The starting design is a 70-residue minibinder that rests mainly with its third helix against the strands of a type III secretion system chaperone from Robbsia andropogonis. Every structure and binding effect described here comes from computation, with nothing measured.

Target sequence: MPTANDLLTTLAQQAGLPLTFDANGWCMFEIDGLWVALHRTPSHLIMHGMIGAYPDRLDDATFWRDALFRNTATLKTAGAAISMHDGRTLILTRPVANDLPDINSIGALSVTFVDTLRGLAAALPMADTTPLPSAASDGGMLPMFGGPYMAV

Starting binder: MKKIYITSNSPELLKDLLKLFNEEYGDKDVEDLSDEELKELFEKFKKTHDPARAQRLINFFKFYRSQLKL

Predicted starting complex, target first:
Amino acid sequence: MPTANDLLTTLAQQAGLPLTFDANGWCMFEIDGLWVALHRTPSHLIMHGMIGAYPDRLDDATFWRDALFRNTATLKTAGAAISMHDGRTLILTRPVANDLPDINSIGALSVTFVDTLRGLAAALPMADTTPLPSAASDGGMLPMFGGPYMAV
Amino acid sequence: MKKIYITSNSPELLKDLLKLFNEEYGDKDVEDLSDEELKELFEKFKKTHDPARAQRLINFFKFYRSQLKL
């Protein structure tokens, strides 16, 4: 039967890191200032990452609403959920079934998880969902194109 | 007894926190520390490390501790 140990062994080989579980079934490490933990359970290897702690925002409903809003896209793109710990800390969590159909995909899943964690950690302190820059405002002086889409 | 072990290749910051815990409270499981003992441990840890970086680990360590079925 596949186990979380098999996933960690494969991930360790792919990452070139000597990852091991402690006696409690946890493997904790830091990547680019981001803390990540892998938790062994009977059915899953659970990835956890700390997005950040926000003690000065406890009464900022807009901030917490934005974190919840981001959860929809985070689930769809990364299979991960954003949760709150201790009323002030946001944690990203992704369970990976021990019977992952292609065990060699654990590395790519981990990269996606860390990239998602990095993006959330950068975005949430800003508390702003400003759209990505649009192509519509390039150059400024196009008087022959009267509307948003007139050039094309 | 649930002891926290340093894994091979643990970051130096985590190793330092775990070493301090073992020196000060080596007889106890981490979930058995009082709030005052935990606060004292973290303040000692912050005195010898970058405060912002240490605080990020402290916050994640609290999450880890909460998951040990407290």

On that helix, the binder's Phe60 lies against the target's Met28, Trp35, Val36, Ala37, Gly49, Met50 and Ile91, while Phe63 meets the target's Trp26, His48, His85 and Ile91. The binder's Tyr64 covers the target's Trp26 and Met28 and hydrogen bonds to Asp22 and Asn24. Outside the helix, the binder's Pro11 and Leu14 also reach the target's Trp35.

## Step 1: positions 8 and 67

Are S8D and Q67M tolerated without loss of affinity? No, predicted affinity drops. Loop position 8 has no lasting contact with either side chain, and Met67 lies on the target's Trp26 as glutamine did. The binder shifts, its Ser66 gaining a hydrogen bond to the target's His85 and its Arg56 leaving the target's Met50. Neither swap can be singled out.

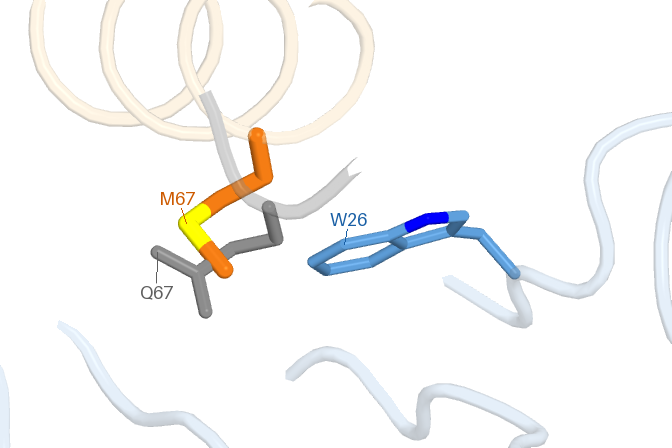
Q67M beside the target's Trp26, with the old side chain gray, the new one orange and target residues blue. The close-ups each come from a single predicted structure, whose polar contacts are dashed; the description keeps to bonds found in a majority of the models.

## Step 2: positions 11 and 68

Is binding impaired by P11R and L68Y? Yes, severely in the model, which finds no reliable placement for the binder. Loop residue Pro11 had rested on the target's Phe29 and Trp35, and Leu68, on the third helix, against its Asn24. Both replacements are bulkier and one is charged, so either might fit poorly.

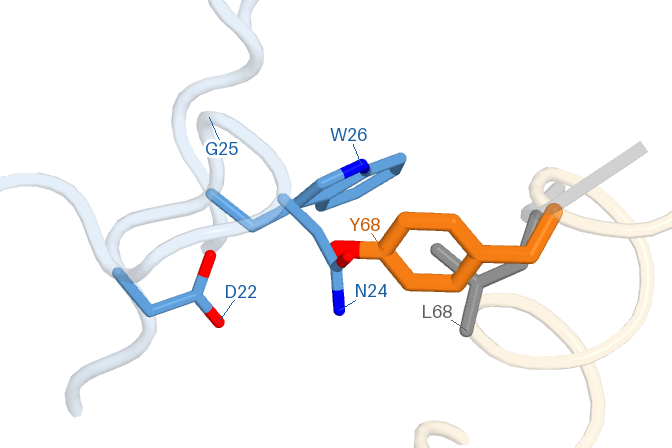
L68Y laid onto the earlier pose, near the target's Asp22, Asn24, Gly25 and Trp26.

## Step 3: positions 11 and 56

Is P11V with R56I an upgrade? No, it is a predicted downgrade. The binder moves, and Val11 keeps neither of proline's aromatic contacts. Ile56 only grazes the target's Trp35 and Met50, perhaps lacking the reach that let arginine lie against Met50.

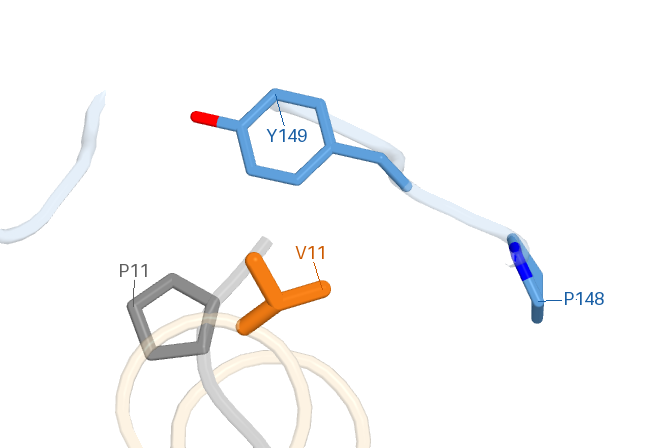
P11V near the target's Pro148 and Tyr149, with the old binder laid onto the new pose.

## Step 4: positions 53 and 63

Would you expect R53K and F63Q to improve, impair or maintain binding? They likely impair it greatly, and the computed pose becomes uncertain. Lysine retains the charge with which Arg53 paired with the target's Glu30. Glutamine, however, puts a polar amide where a ring met the target's Trp26 and Ile91, making it the likelier cause, though this is not isolated.

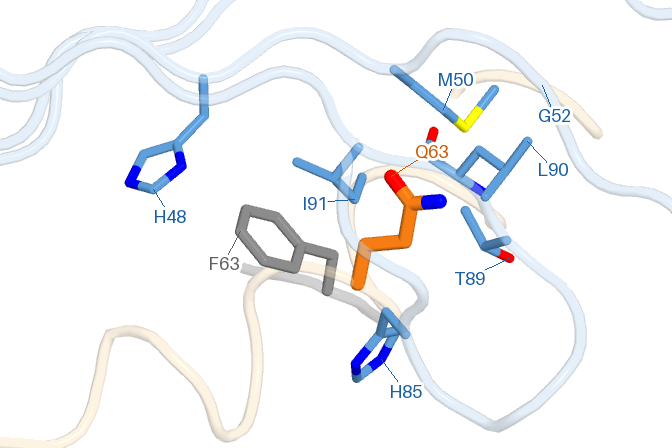
F63Q laid onto the earlier pose, among target residues including His48, His85 and Ile91.

## Step 5: positions 11 and 13

Can the binder take P11M and L13Y without losing affinity? Yes, computed affinity is about unchanged. In a shifted pose, Met11 keeps the target's Phe29 but gives up Trp35. On the first helix, Leu13 only brushed that tryptophan, and Tyr13 makes no stable contact, so little may have been at stake there.

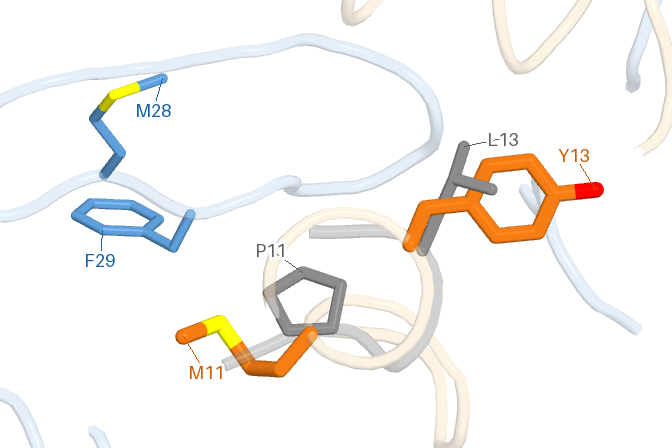
P11M and L13Y near the target's Met28 and Phe29, with the old binder laid onto the new pose.

## Step 6: positions 60 and 64

Do F60L and Y64F impair binding? Yes, the predicted loss is large, with no dependable pose. Leucine offers less surface than phenylalanine to the hydrophobic patch around the target's Trp35. Phe64 lacks the hydroxyl that presumably bonded to the target's Asp22 and Asn24. Either loss could matter.

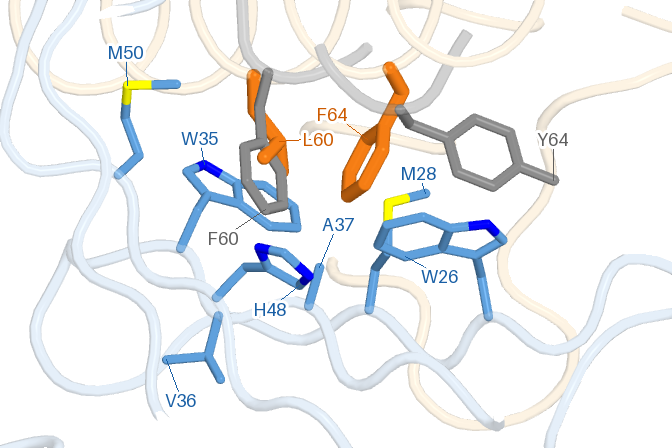
F60L and Y64F among target residues including Trp26, Met28, Trp35 and Met50.

## Step 7: positions 5 and 53

Do Y5F and R53F make an upgrade? No, the model sees a steep downgrade. Loop position 5 moves from the target's Ala23 to Ala151, and Phe53 lies against the target's Glu30 and Trp35, unable to form a salt bridge. The repositioned binder bonds to Glu30 through its Thr7 and Ser8, but its Arg56 and Asn59 leave the target's Met50, and its Phe60 leaves Ile91. New peripheral contacts apparently cannot offset a loosened center.

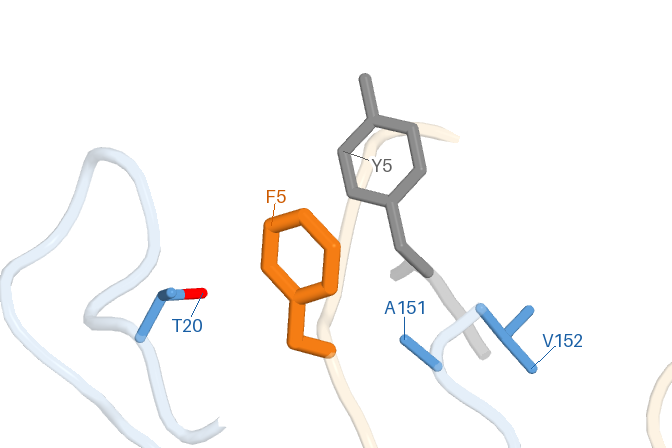
Y5F near the target's Thr20, Ala151 and Val152, with the old binder laid onto the new pose.

## Step 8: positions 56 and 63

What is your estimate for R56M with F63M: stronger, weaker or similar binding? Likely far weaker, and the model cannot settle on a pose. Met56 removes the charge from a side chain that lay on the target's Met50. Met63 is hydrophobic but flexible, suggesting, alongside step 4, that the site by the target's Trp26 and His85 prefers a flat ring.

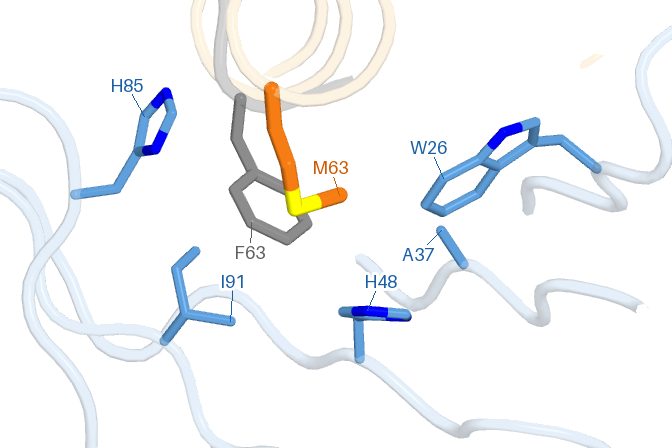
F63M among the target's Trp26, Ala37, His48, His85 and Ile91.

## Step 9: positions 6 and 31

Are I6P and E31K tolerated? Yes, and predicted affinity even improves. Both are binder loop positions without lasting target contacts before or after, so contacts do not explain the gain, although the pose shifts. Proline may stiffen its loop, and lysine reverses a charge. Both swaps carry forward into the best design so far.

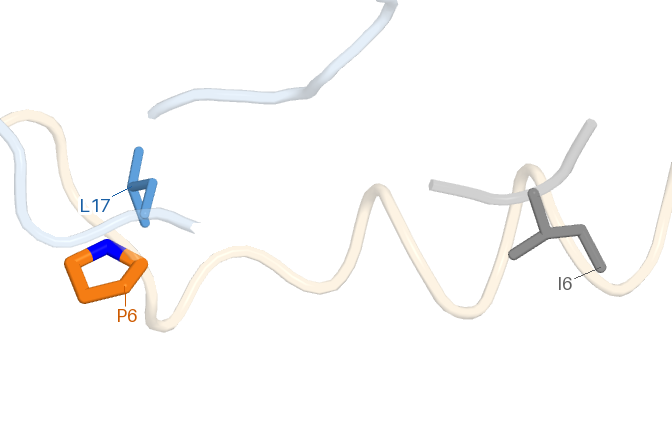
I6P near the target's Leu17, with the old binder laid onto the new pose.

## Step 10: positions 13 and 14

Is binding harmed by L13V and L14F? Yes, heavily, according to the prediction. On the first helix, Val13 now sits against the target's Trp35, and Phe14 reaches both Met28 and Trp35. Yet the binder shifts, and its Phe60 loses the target's Gly49. The added bulk at 14 may disturb the third helix's seating.

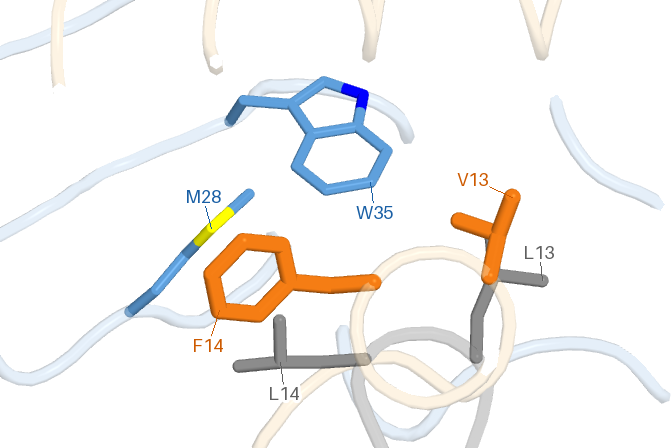
L13V and L14F beside the target's Met28 and Trp35.

## Step 11: positions 53 and 60

Is R53Q with F60Y an upgrade? No, it is a major computed downgrade, leaving the binder's placement unresolved. Glutamine lacks the charge to pair with the target's Glu30. Tyrosine brings a hydroxyl to the largely nonpolar site of Phe60, where it may find neither room nor a partner.

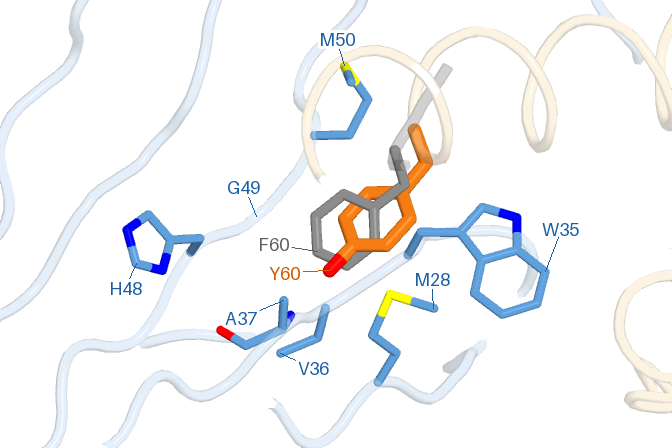
F60Y among target residues including Met28, Trp35, Ala37 and Met50.

## Step 12: positions 60 and 64

Should F60Y and Y64F strengthen, weaken or maintain binding? They likely weaken it sharply, and no trustworthy pose emerges. In effect, a hydroxyl moves from position 64, beside the target's polar Asp22 and Asn24, to position 60, among nonpolar side chains. Keeping both rings is apparently not enough.

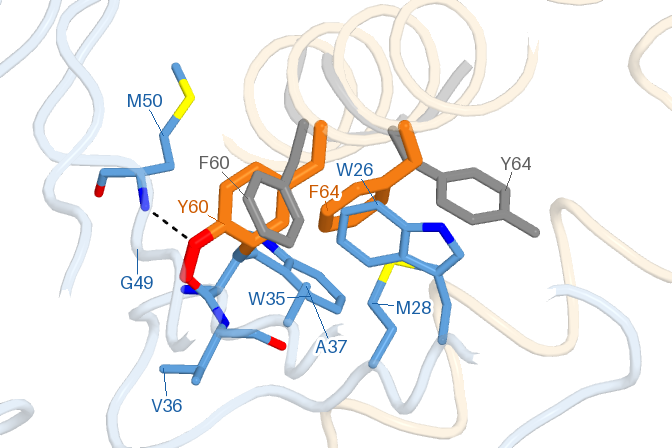
F60Y and Y64F among target residues including Trp26, Met28, Trp35 and Met50.

## Step 13: positions 4 and 66

Does affinity survive I4K and S66D? Yes, and it is predicted to rise. Neither old residue held a contact. Loop residue Lys4 just skims the target's Ala23, while Asp66, on the third helix, presses against the target's His85 and hydrogen bonds to it. As the pose adjusts, the binder's Arg56 gains the target's Leu132, and its Leu68 gains Trp26. A carboxylate suits histidine, but the pair shares the credit, and both join the best design so far.

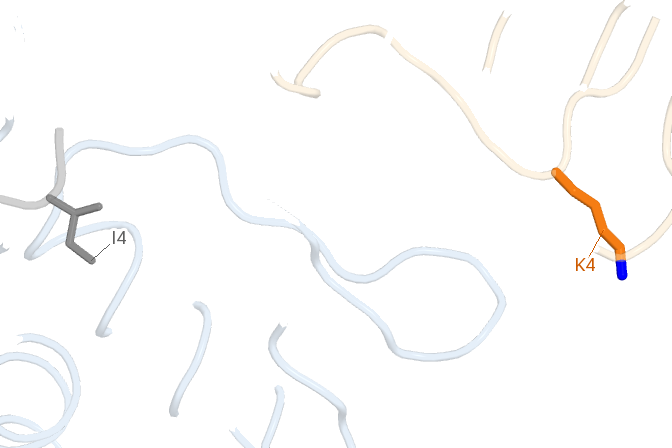
I4K, with the old binder laid onto the new pose and no target residue close enough to draw.

## Step 14: positions 14 and 60

Is binding impaired by L14F and F60Y? Yes, the modelled loss is large. Phe14 touches the target's Met28 and Trp35, as leucine does in the best design so far. Tyr60 loses the target's Val36, Gly49 and Ile91, and the binder's Arg56 leaves Met50. Tyrosine seems to sit less fully in this site, though L14F may contribute too.

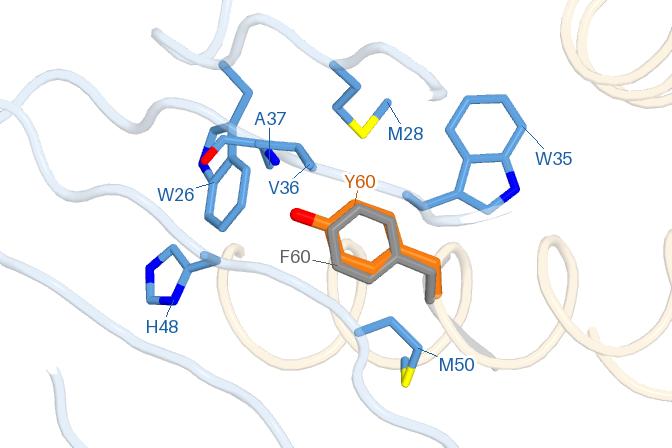
F60Y among target residues including Met28, Trp35, Val36 and Met50.

## Step 15: positions 11 and 61

Are P11L and F61Y an upgrade? No, the prediction is a downgrade. On the third helix, Tyr61 makes fuller contact with the target's Met28 than phenylalanine did. However, the pose shifts and Leu11 holds neither the target's Phe29 nor its Trp35, a loss that may outweigh that gain.

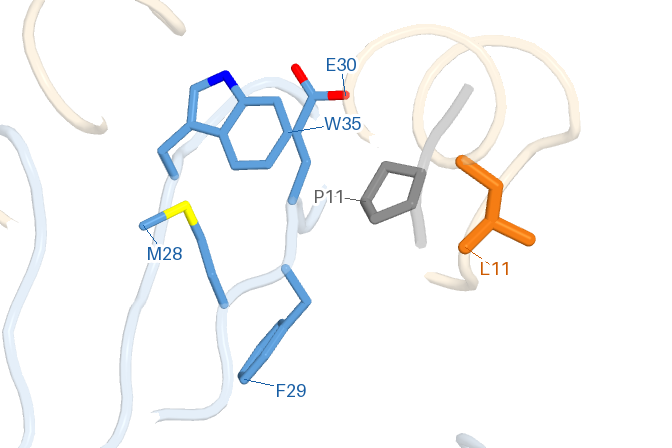
P11L near the target's Met28, Phe29, Glu30 and Trp35.

## Step 16: positions 59 and 68

Will N59F and L68I improve, impair or maintain binding? They likely maintain it. On the third helix, Phe59 keeps the target's Ala53 and trades Met50 for Pro55 and Arg88, while Ile68 preserves leucine's contacts. The binder's Arg56 adds a hydrogen bond to the target's Ile51 backbone and touches Met126. These additions bring no clear computed benefit, and the swaps are not kept.

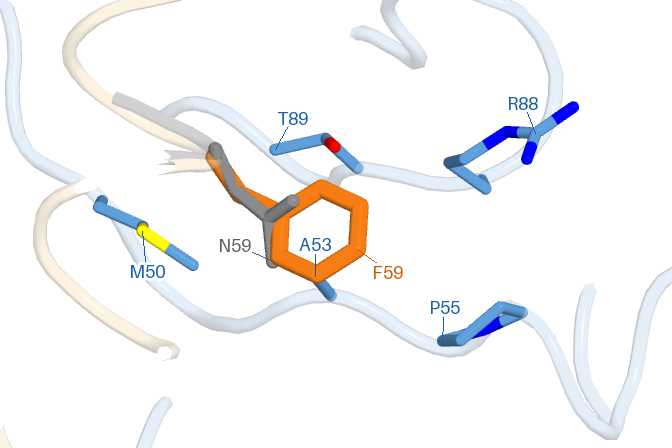
N59F among the target's Met50, Ala53, Pro55, Arg88 and Thr89.

## Step 17: positions 7 and 67

Are T7N and Q67E tolerated without loss of affinity? Yes, predicted affinity stays about level, and neither carries forward. Loop position 7 remains without a regular target partner. Glu67 rests on the target's Trp26 like the similarly shaped glutamine, suggesting that this contact can accommodate a charge.

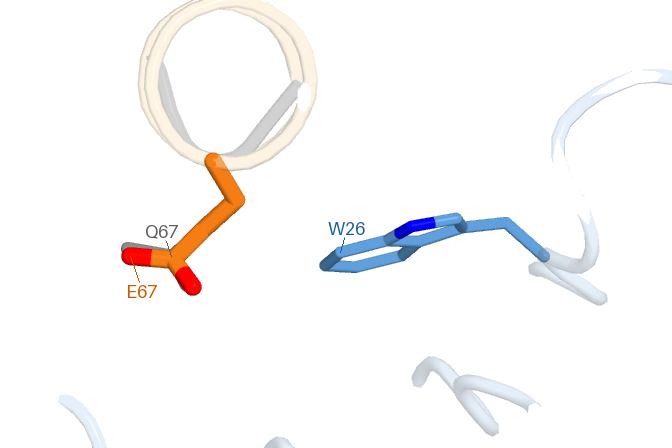
Q67E beside the target's Trp26.

## Step 18: positions 11 and 54

Do P11S and A54S impair binding? No, it is roughly preserved in the model. Ser11 keeps the target's Trp35 and exchanges Phe29 for a hydrogen bond to Glu30, plausibly an even trade. Position 54, on the third helix, has no lasting contact either way, and the binder's Tyr5 gains the target's Asp22. Neither swap is retained.

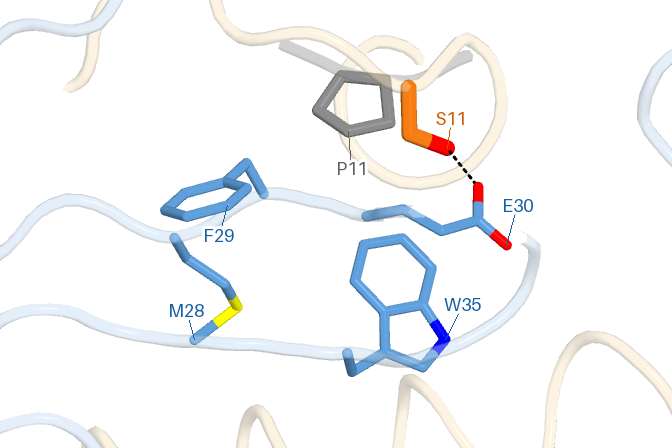
P11S near the target's Met28, Phe29, Glu30 and Trp35.

## What the predictions favor

The best design overall comes from step 13 and carries I4K, I6P, E31K and S66D. Its interface is confidently modelled, and it is predicted to bind better than the start.

Final binder: MKKKYPTSNSPELLKDLLKLFNEEYGDKDVKDLSDEELKELFEKFKKTHDPARAQRLINFFKFYRDQLKL

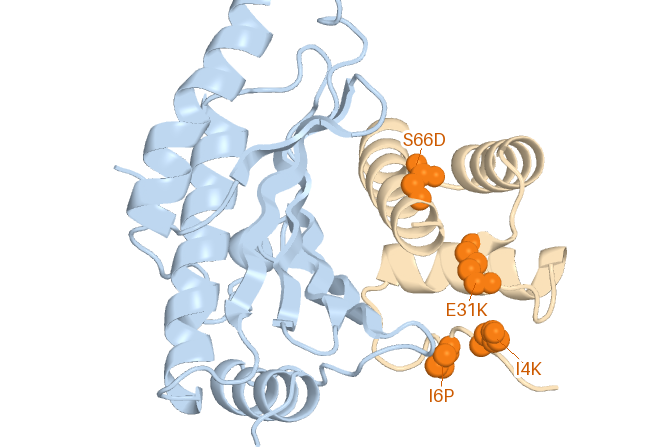
The final complex, with the target pale blue, the binder pale orange and side chains that differ from the start as orange spheres.

Because swaps always come in pairs, lessons about single positions are inferences. The predictions favor three aromatic residues on the binder's third helix: Phe60 on the nonpolar patch around the target's Trp35 and Met50, Phe63 by its Trp26 and His85, and Tyr64 with a hydroxyl for its Asp22 and Asn24. Every variant altering one of these fares far worse, so avoid even conservative replacements.

Around them, the model favors the binder's Leu14 over phenylalanine, Arg56 against the target's Met50, and Asp66 facing the target's His85. Arg53 is also best retained, since all variants replacing it do badly, although in the final pose it lies on the target's Pro133 instead of pairing with Glu30. The final salt bridge links the binder's Lys62 to the target's Asp86.

The edges allow more freedom, with Phe59, Glu67 and Ile68 appearing in variants of similar predicted affinity. At binder position 11, the model favors proline, methionine or serine, each of which keeps the target's Phe29 or Trp35, over valine, leucine or arginine. Above all, avoid buying peripheral contacts at the cost of the third helix's fit.